The target was a CDGSH iron-sulfur domain-containing protein from Flavobacteriaceae.

Target sequence: MSKTKLTINSNGSVKVEGDFEIVDAQGNAYGLQGRTVLGICRCGLSNNKPFCDGAHRNHFEHDAKAFDLPPMKAR

Starting binder sequence: SNMSLEEMFEKLFELVDELLEEFGKSAEKKKEIADEITELLRVVFADEPLALNDAYLYADELEHAESYEEAEEKYNALVALVERKRNQ

Here is the predicted structure of the unmutated complex.
Amino acid sequence: MSKTKLTINSNGSVKVEGDFEIVDAQGNAYGLQGRTVLGICRCGLSNNKPFCDGAHRNHFEHDAKAFDLPPMKAR
Amino acid sequence: SNMSLEEMFEKLFELVDELLEEFGKSAEKKKEIADEITELLRVVFADEPLALNDAYLYADELEHAESYEEAEEKYNALVALVERKRNQ
Repeated sequence: MSKTKLTINSNGSVKVEGDFEIVDAQGNAYGLQGRTVLGICRCGLSNNKPFCDGAHRNHFEHDAKAFDLPPMKAR
Repeated sequence: SNMSLEEMFEKLFELVDELLEEFGKSAEKKKEIADEITELLRVVFADEPLALNDAYLYADELEHAESYEEAEEKYNALVALVERKRNQ
């Protein structure tokens, strides 16, 4: 459980698993109450932002298929 | 609608049972059941944002489970969480 994994769900949230913290823009941590798995809103409709509450269902469409980013400049 | 809180819990348990029973059958029917579950969860757990996040994830993973073992694991987790809320 040392590496953090983010899964981008089509039509839905980002699932975050592992050893992580979540902070606001000022660097203050959200209290996770010991959770090592949680969902982050992508749809903008959650009443509990940044955490997903299922509001995306039937209101958010994205086919989240992985692709390669352009290469960085070598050297 | 105008369901009482207790009626919502009873309906929620019924739907979660139905979702597990639909494993390996119709993805469209599973989606309909999970949509209804999610709406009830958002009402029942409105005052517990992180518990709602937990419940939503369990329901979503139950819907999309790739094995019955995985489905049953998420079913058990979701039922336990809903029972805890009901007994508060």

All structures and effects on binding described here were computed rather than measured, and they may be mistaken.

The first variant introduced p.Asn53Phe into the starting binder, which served as the incumbent, or best design so far. Predicted affinity decreased sharply. Binder Asn53, in helix 3, had packed against target Leu38 and Gly39 and hydrogen-bonded to the backbone of target Gly39 and Cys52. A phenyl ring cannot form those bonds, which may explain why the variant could not be placed reliably on the target.

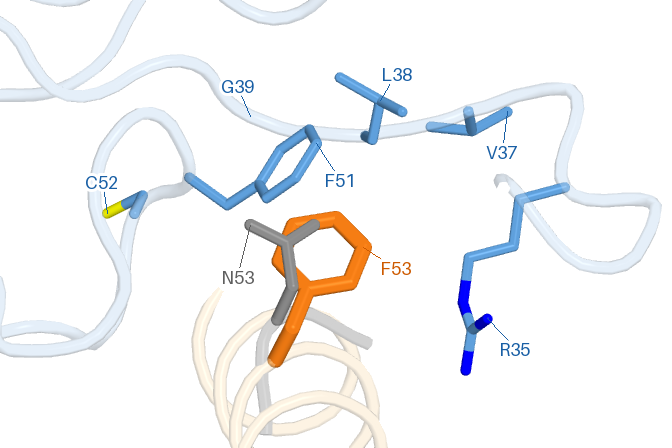
Binder p.Asn53Phe near target Leu38, Gly39, Phe51 and Cys52, with the old side chain in gray, the new one in orange and target residues in blue. Dashes in these pictures mark polar contacts in a single prediction; the discussion ignores those that don't recur across predictions.

The double mutation p.Asn53Asp/p.Tyr56Met also caused a large decrease in predicted affinity. Besides changing the amide at position 53, it removed binder Tyr56, which had hydrogen-bonded to target Ser13 and rested against target Cys52, Gly54 and His56. The modelled complex was uncertain, and this variant alone could not separate the two effects.

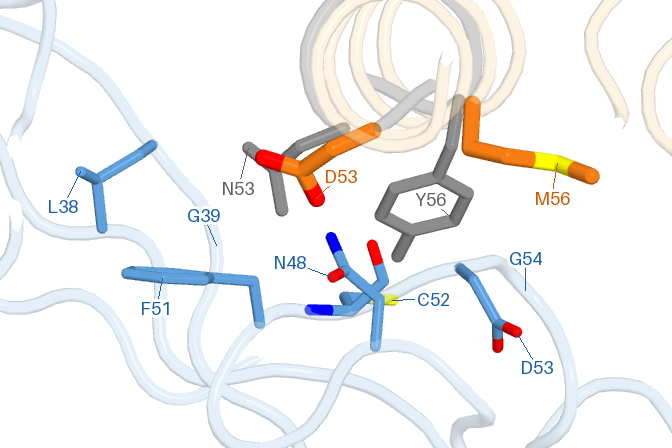
Binder p.Asn53Asp/p.Tyr56Met with target Leu38, Gly39, Cys52, Asp53 and Gly54.

With p.Asn53Asp alone, predicted affinity again fell steeply and no dependable binding mode emerged. Aspartate has nearly the shape of asparagine, but it is charged and lacks the amide hydrogen-bond donor. Together with the phenylalanine result, this suggested that the target backbone here needed a compact, neutral partner able to donate hydrogen bonds.

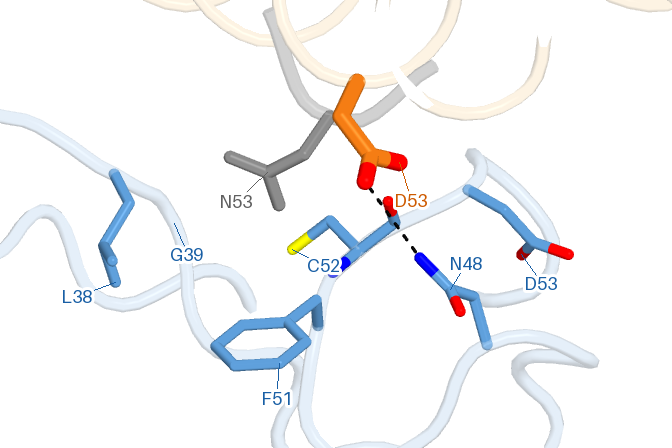
Binder p.Asn53Asp with target Leu38, Gly39 and Cys52.

Predicted affinity decreased with p.Leu50Trp/p.Ala51Tyr. In helix 3 of the incumbent, Leu50 lay against target Leu32, Arg35 and Phe51, while Ala51 only grazed target Arg35. The two large rings may have crowded this patch, but the variant's placement was too uncertain to implicate either one.

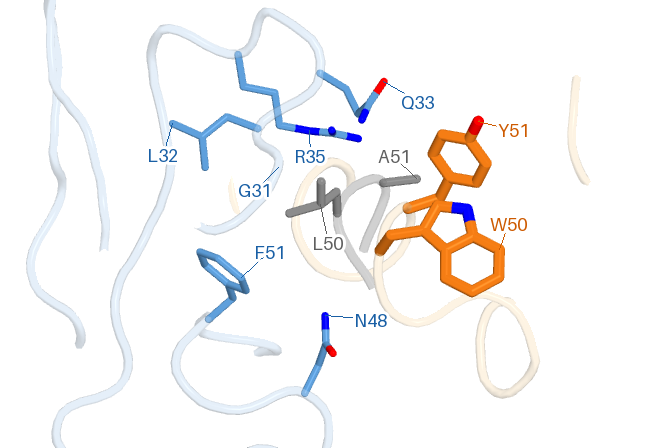
Binder p.Leu50Trp/p.Ala51Tyr with target Leu32, Gln33, Arg35 and Phe51.

The charge reversal p.Glu72Lys left predicted affinity essentially unchanged. Binder position 72, in helix 4, made no persistent contact with the target as either glutamate or lysine, consistent with its charge mattering little.

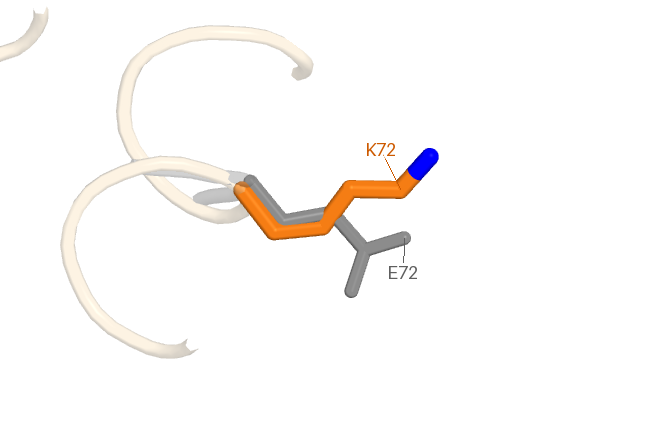
Binder p.Glu72Lys, with no target residue close enough to be drawn.

A large decrease in predicted affinity followed p.Leu50Ile, and the complex was no longer modelled with confidence. Isoleucine is as hydrophobic as leucine but branches closer to the backbone. The patch formed by target Leu32, Arg35 and Phe51 therefore appeared to select for shape as well as hydrophobicity.

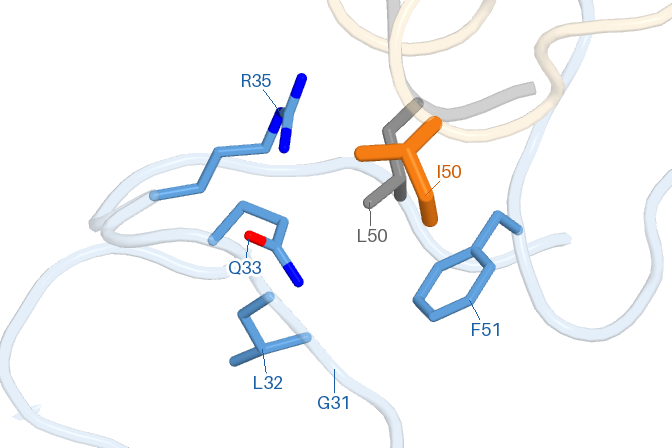
Binder p.Leu50Ile with target Leu32, Arg35 and Phe51.

The p.Thr38Ser variant had about the same predicted affinity as the incumbent. Binder Thr38, in helix 2, had packed against target Gly54 and Arg57, which the smaller serine only brushed. Binder Arg42 gained a hydrogen bond to the backbone of target Gly54 but lost its salt bridge to target Asp53 and its packing on target Ala55. The salt bridge from binder Asp60 to target Arg57 also disappeared, yet these rearrangements had no evident net cost.

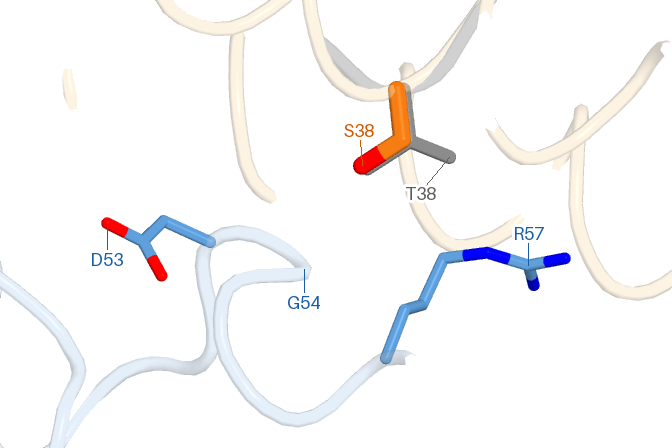
Binder p.Thr38Ser with target Asp53, Gly54 and Arg57.

At the same position, p.Thr38Ile made no appreciable difference to predicted affinity. Isoleucine kept the packing against target Gly54 and Arg57, suggesting that the threonine hydroxyl was dispensable. Elsewhere, binder Asn53 gained contact with target Phe51, and binder Tyr56 lost its hydrogen bond to target Ser13.

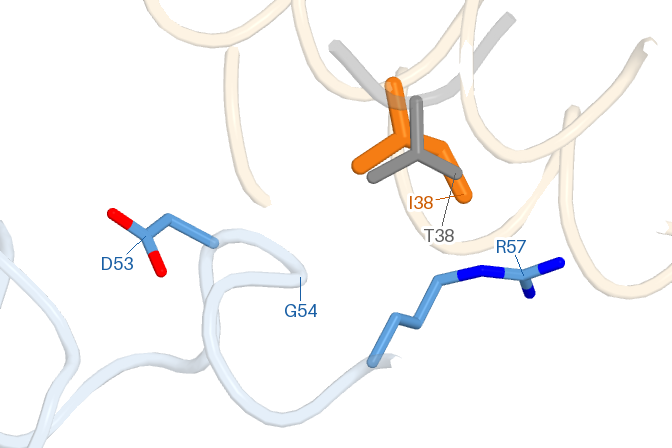
Binder p.Thr38Ile with target Asp53, Gly54 and Arg57.

Predicted affinity held steady with p.Ala51Glu. The glutamate turned a marginal contact with target Arg35 into a salt bridge. That arginine was already paired with binder Asp54, and a further ion pair may have done little more than repay the cost of displacing water from the charges.

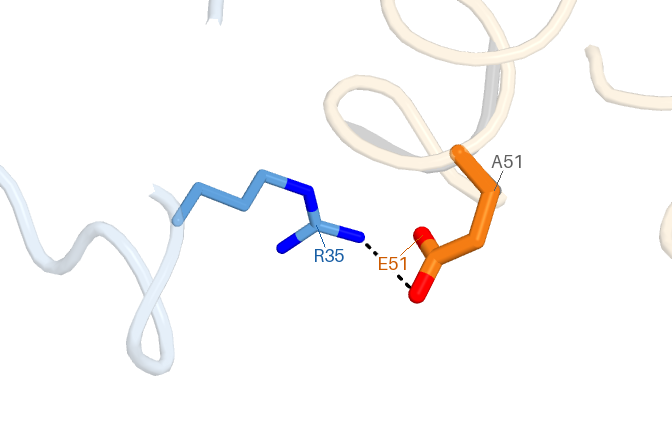
Binder p.Ala51Glu with target Arg35.

The mutation p.Glu63Asn decreased predicted affinity. Binder Glu63, in helix 3, had formed a salt bridge with target Arg57, and the asparagine variant had no well-defined position on the target. Being shorter and neutral, asparagine probably lacked the reach, the charge or both to maintain that pairing.

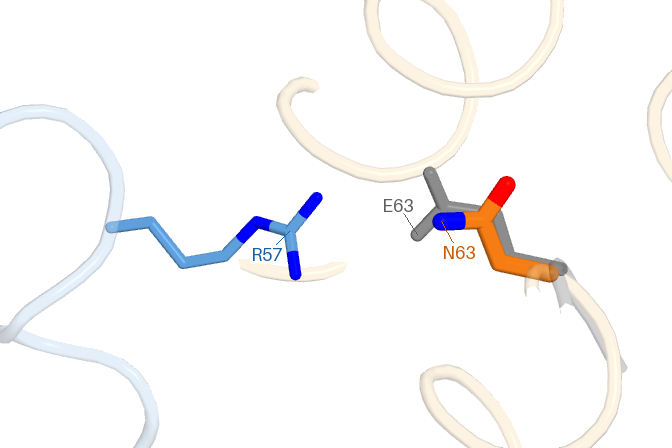
Binder p.Glu63Asn with target Arg57.

For p.Lys31Glu/p.Leu52Gly, predicted affinity was lower than the incumbent's. Binder Lys31, in helix 2, had hydrogen-bonded to target Asn58, and binder Leu52, in helix 3, had packed against target Asp53. Glutamate cannot replace lysine as a hydrogen-bond donor, while glycine offers no side chain and tends to destabilize helices. Either could have contributed, and the model gave no trustworthy contacts to distinguish them.

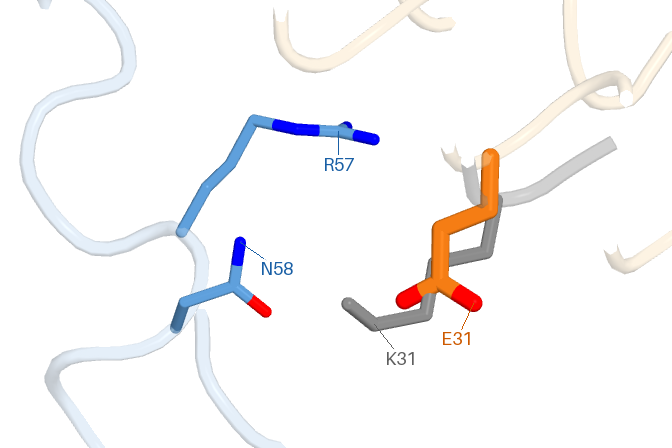
Binder p.Lys31Glu with target Arg57 and Asn58.

Combining p.Leu41Met/p.Tyr56Phe had no clear effect on predicted affinity. Binder position 41, in helix 2, lacked lasting target contact before and after. Phe56 retained the ring's packing against target Cys52, Gly54 and His56 but could not hydrogen-bond to target Ser13, so that bond appeared to be expendable.

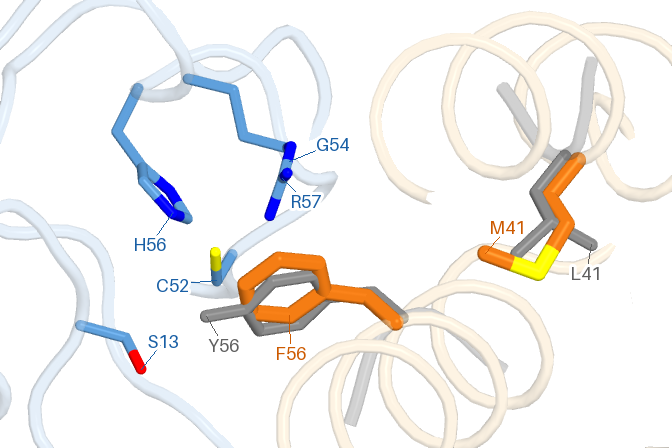
Binder p.Leu41Met/p.Tyr56Phe with target Ser13, Cys52, Gly54 and His56.

Predicted affinity dropped with p.Thr38Glu, and the binding mode became uncertain. Unlike threonine, serine and isoleucine, glutamate brought a long, negatively charged side chain to the site beside target Gly54 and Arg57. Poor fit or repulsion from nearby target Asp53 may have outweighed any attraction to the arginine.

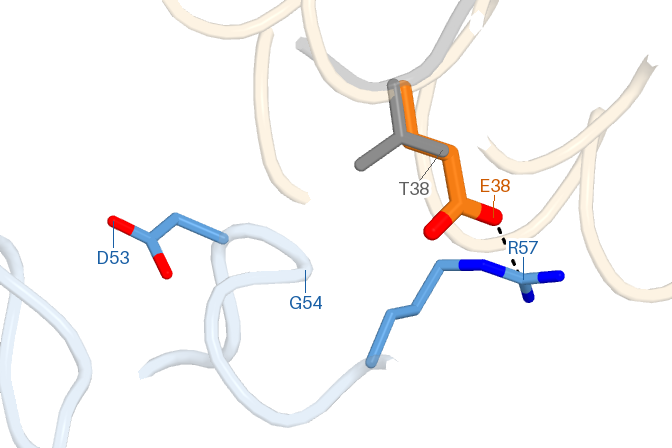
Binder p.Thr38Glu with target Asp53, Gly54 and Arg57.

The variant p.Leu41Met/p.Leu52Ala produced a large increase in predicted affinity and became the incumbent, with both mutations carried forward. Met41 still made no sustained target contact. Where Leu52 had packed against target Asp53, Ala52 only skimmed target Asn48, Cys52 and Asp53. New packing appeared further along helix 3, between binder Asn53 and target Phe51, binder Tyr56 and target Ser13, and binder Leu57 and target Val37, suggesting that the helix had settled differently. Met41 had brought no gain alongside Phe56, but neither mutation in the present pair was tested alone, so the increase belonged to the combination.

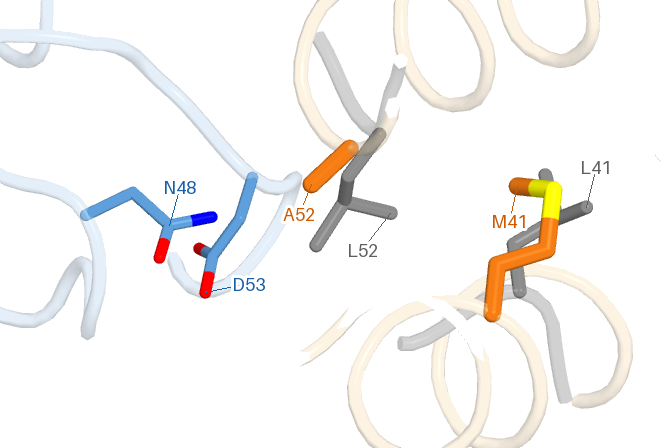
Binder p.Leu41Met/p.Leu52Ala with target Asn48 and Asp53.

On this background, p.Tyr56Ala increased predicted affinity further and was retained in the new incumbent. Binder Tyr56 had hydrogen-bonded to target Ser13 and packed against Ser13, Cys52, Asp53, Gly54 and His56 of the target, whereas alanine packed only against Asp53. Binder Leu57 exchanged contact with target Val37 for target Gly39, and binder Asn53 lost contact with target Phe51. The lost contacts did not explain the gain. Possibly the ring, present in both tyrosine and phenylalanine, had hindered the seating of the helix.

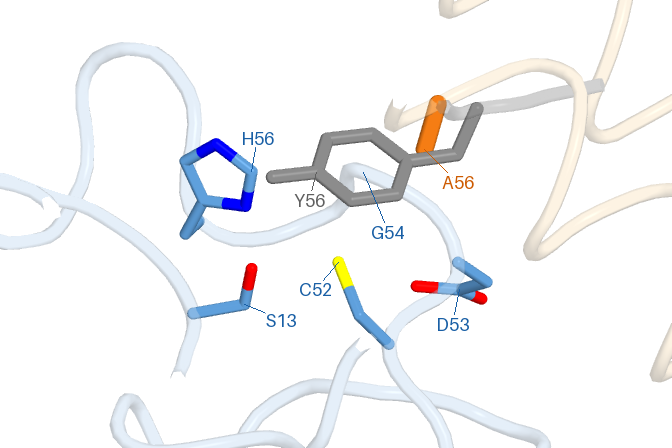
Binder p.Tyr56Ala with target Ser13, Cys52, Asp53, Gly54 and His56.

Another increase in predicted affinity came with p.Ala52Met, which was carried forward in turn. Methionine replaced the glancing contacts of alanine with packing against target Asp53. Binder Arg42 gained a hydrogen bond to the backbone of that aspartate, while binder Ala56 no longer packed against it. The original leucine had also packed there, so contact alone was an incomplete explanation. The flexible, unbranched methionine may have fitted better, although the two were never compared on the same background.

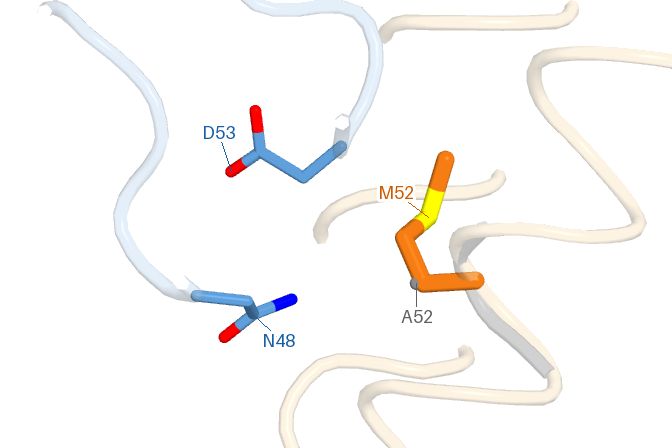
Binder p.Ala52Met with target Asn48 and Asp53.

Introducing p.Asp54His decreased predicted affinity. Binder Asp54, in helix 3, had formed a salt bridge with target Arg35. Histidine instead packed against that arginine and hydrogen-bonded to the backbone of target Val37, and binder Asp60 gained a hydrogen bond to target His56. However, binder Leu50 lost its packing with target Leu32 and Phe51, as did binder Asn53 with target Leu38. The new bonds apparently could not offset the lost ion pair and the disturbance of these sensitive neighbors.

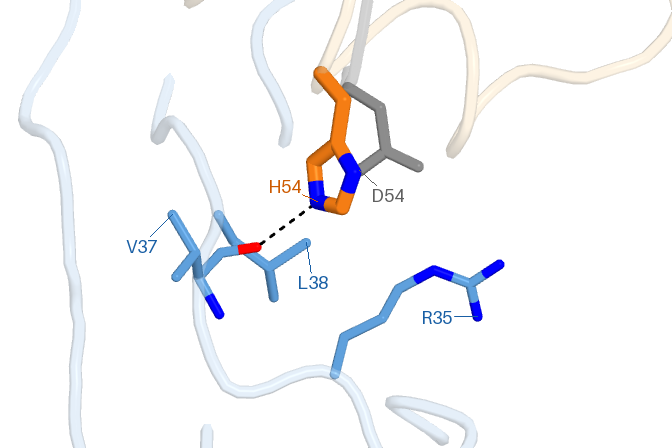
Binder p.Asp54His with target Arg35, Val37 and Leu38.

With p.Lys31Phe, predicted affinity decreased markedly. Binder Lys31 had hydrogen-bonded to target Asn58, whereas Phe31 packed against target Arg57 and Asn58 and made a backbone hydrogen bond with Arg57. Binder Asp60 again gained a hydrogen bond to target His56. These contacts did not account for so large a decrease, although both mutations tried at position 31 removed a positively charged donor, which this polar site may have preferred.

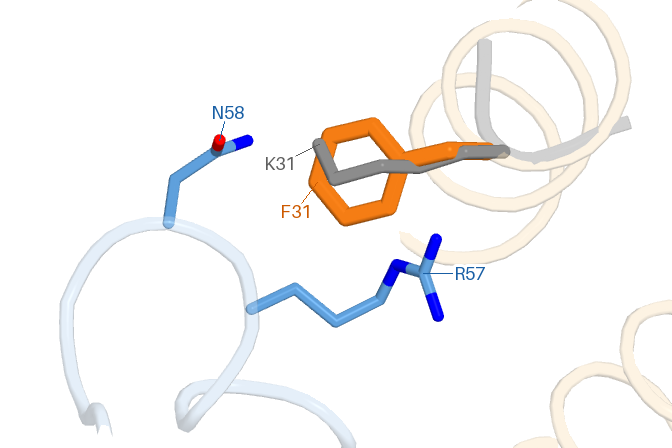
Binder p.Lys31Phe with target Arg57 and Asn58.

The p.Asp60Tyr variant showed decreased predicted affinity. Binder Asp60, in helix 3, had formed a salt bridge with target Arg57, while tyrosine packed against target Asn9 and hydrogen-bonded to the backbone of target Ser10. That salt bridge had vanished without net cost in the p.Thr38Ser variant, so removal of the charge itself or the added bulk may also have mattered.

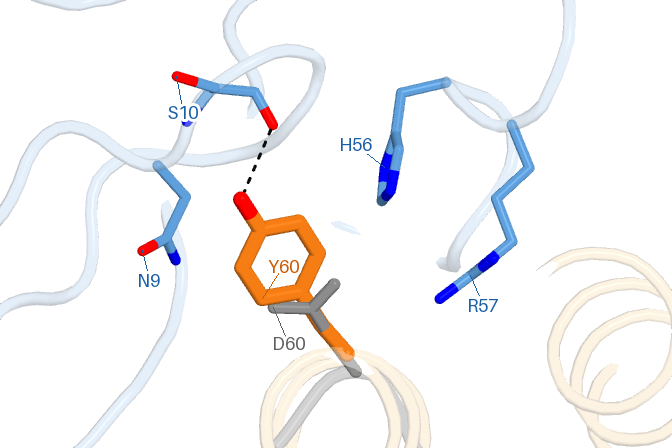
Binder p.Asp60Tyr with target Asn9, Ser10, His56 and Arg57.

The best design overall carried p.Leu41Met/p.Leu52Met/p.Tyr56Ala relative to the starting binder. Its predicted affinity was much higher, and its interface was modelled with confidence.

Final binder sequence: SNMSLEEMFEKLFELVDELLEEFGKSAEKKKEIADEITELMRVVFADEPLAMNDAALYADELEHAESYEEAEEKYNALVALVERKRNQ

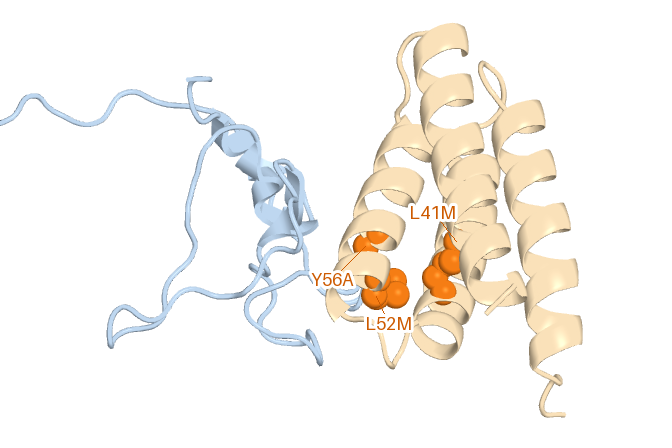
The final complex, with the target in pale blue, the binder in pale orange and the side chains that differ from the start as orange spheres.

Taken together, the predictions favored an interface anchored by binder helix 3. They called for asparagine at position 53, hydrogen-bonding to the backbone of target Gly39 and Cys52, and leucine at position 50, against target Leu32, Gln33, Arg35 and Phe51. Around this core they favored acidic side chains facing the target's arginines, with binder Asp54 opposite Arg35 and binder Asp60 and Glu63 opposite Arg57, along with binder Lys31 beside target Asn58. Methionine was preferred to alanine at binder position 52, next to target Asp53, and alanine to tyrosine at position 56. Position 38 accepted serine, threonine or isoleucine, while Met41 was retained without a demonstrated role of its own.

The final model also paired binder Asp35 with target Arg57 and Asn58, binder Arg42 with target Asp53, and binder Glu61 with target Lys15. Binder Pro49 packed against target Asn48, and binder Leu57 against target Lys15, Leu38 and Gly39. None of these binder positions was varied, nor was Lys74, which lay near the like charge of target Lys15.

The predictions argued against aspartate at binder position 53, isoleucine at 50, glutamate at 38, asparagine at 63, and aromatic rings at 31, 53, 54 and 60. New contacts alone were a poor guide to predicted affinity, which increased only in variants that left Leu50, Asn53 and the surrounding charged residues in place.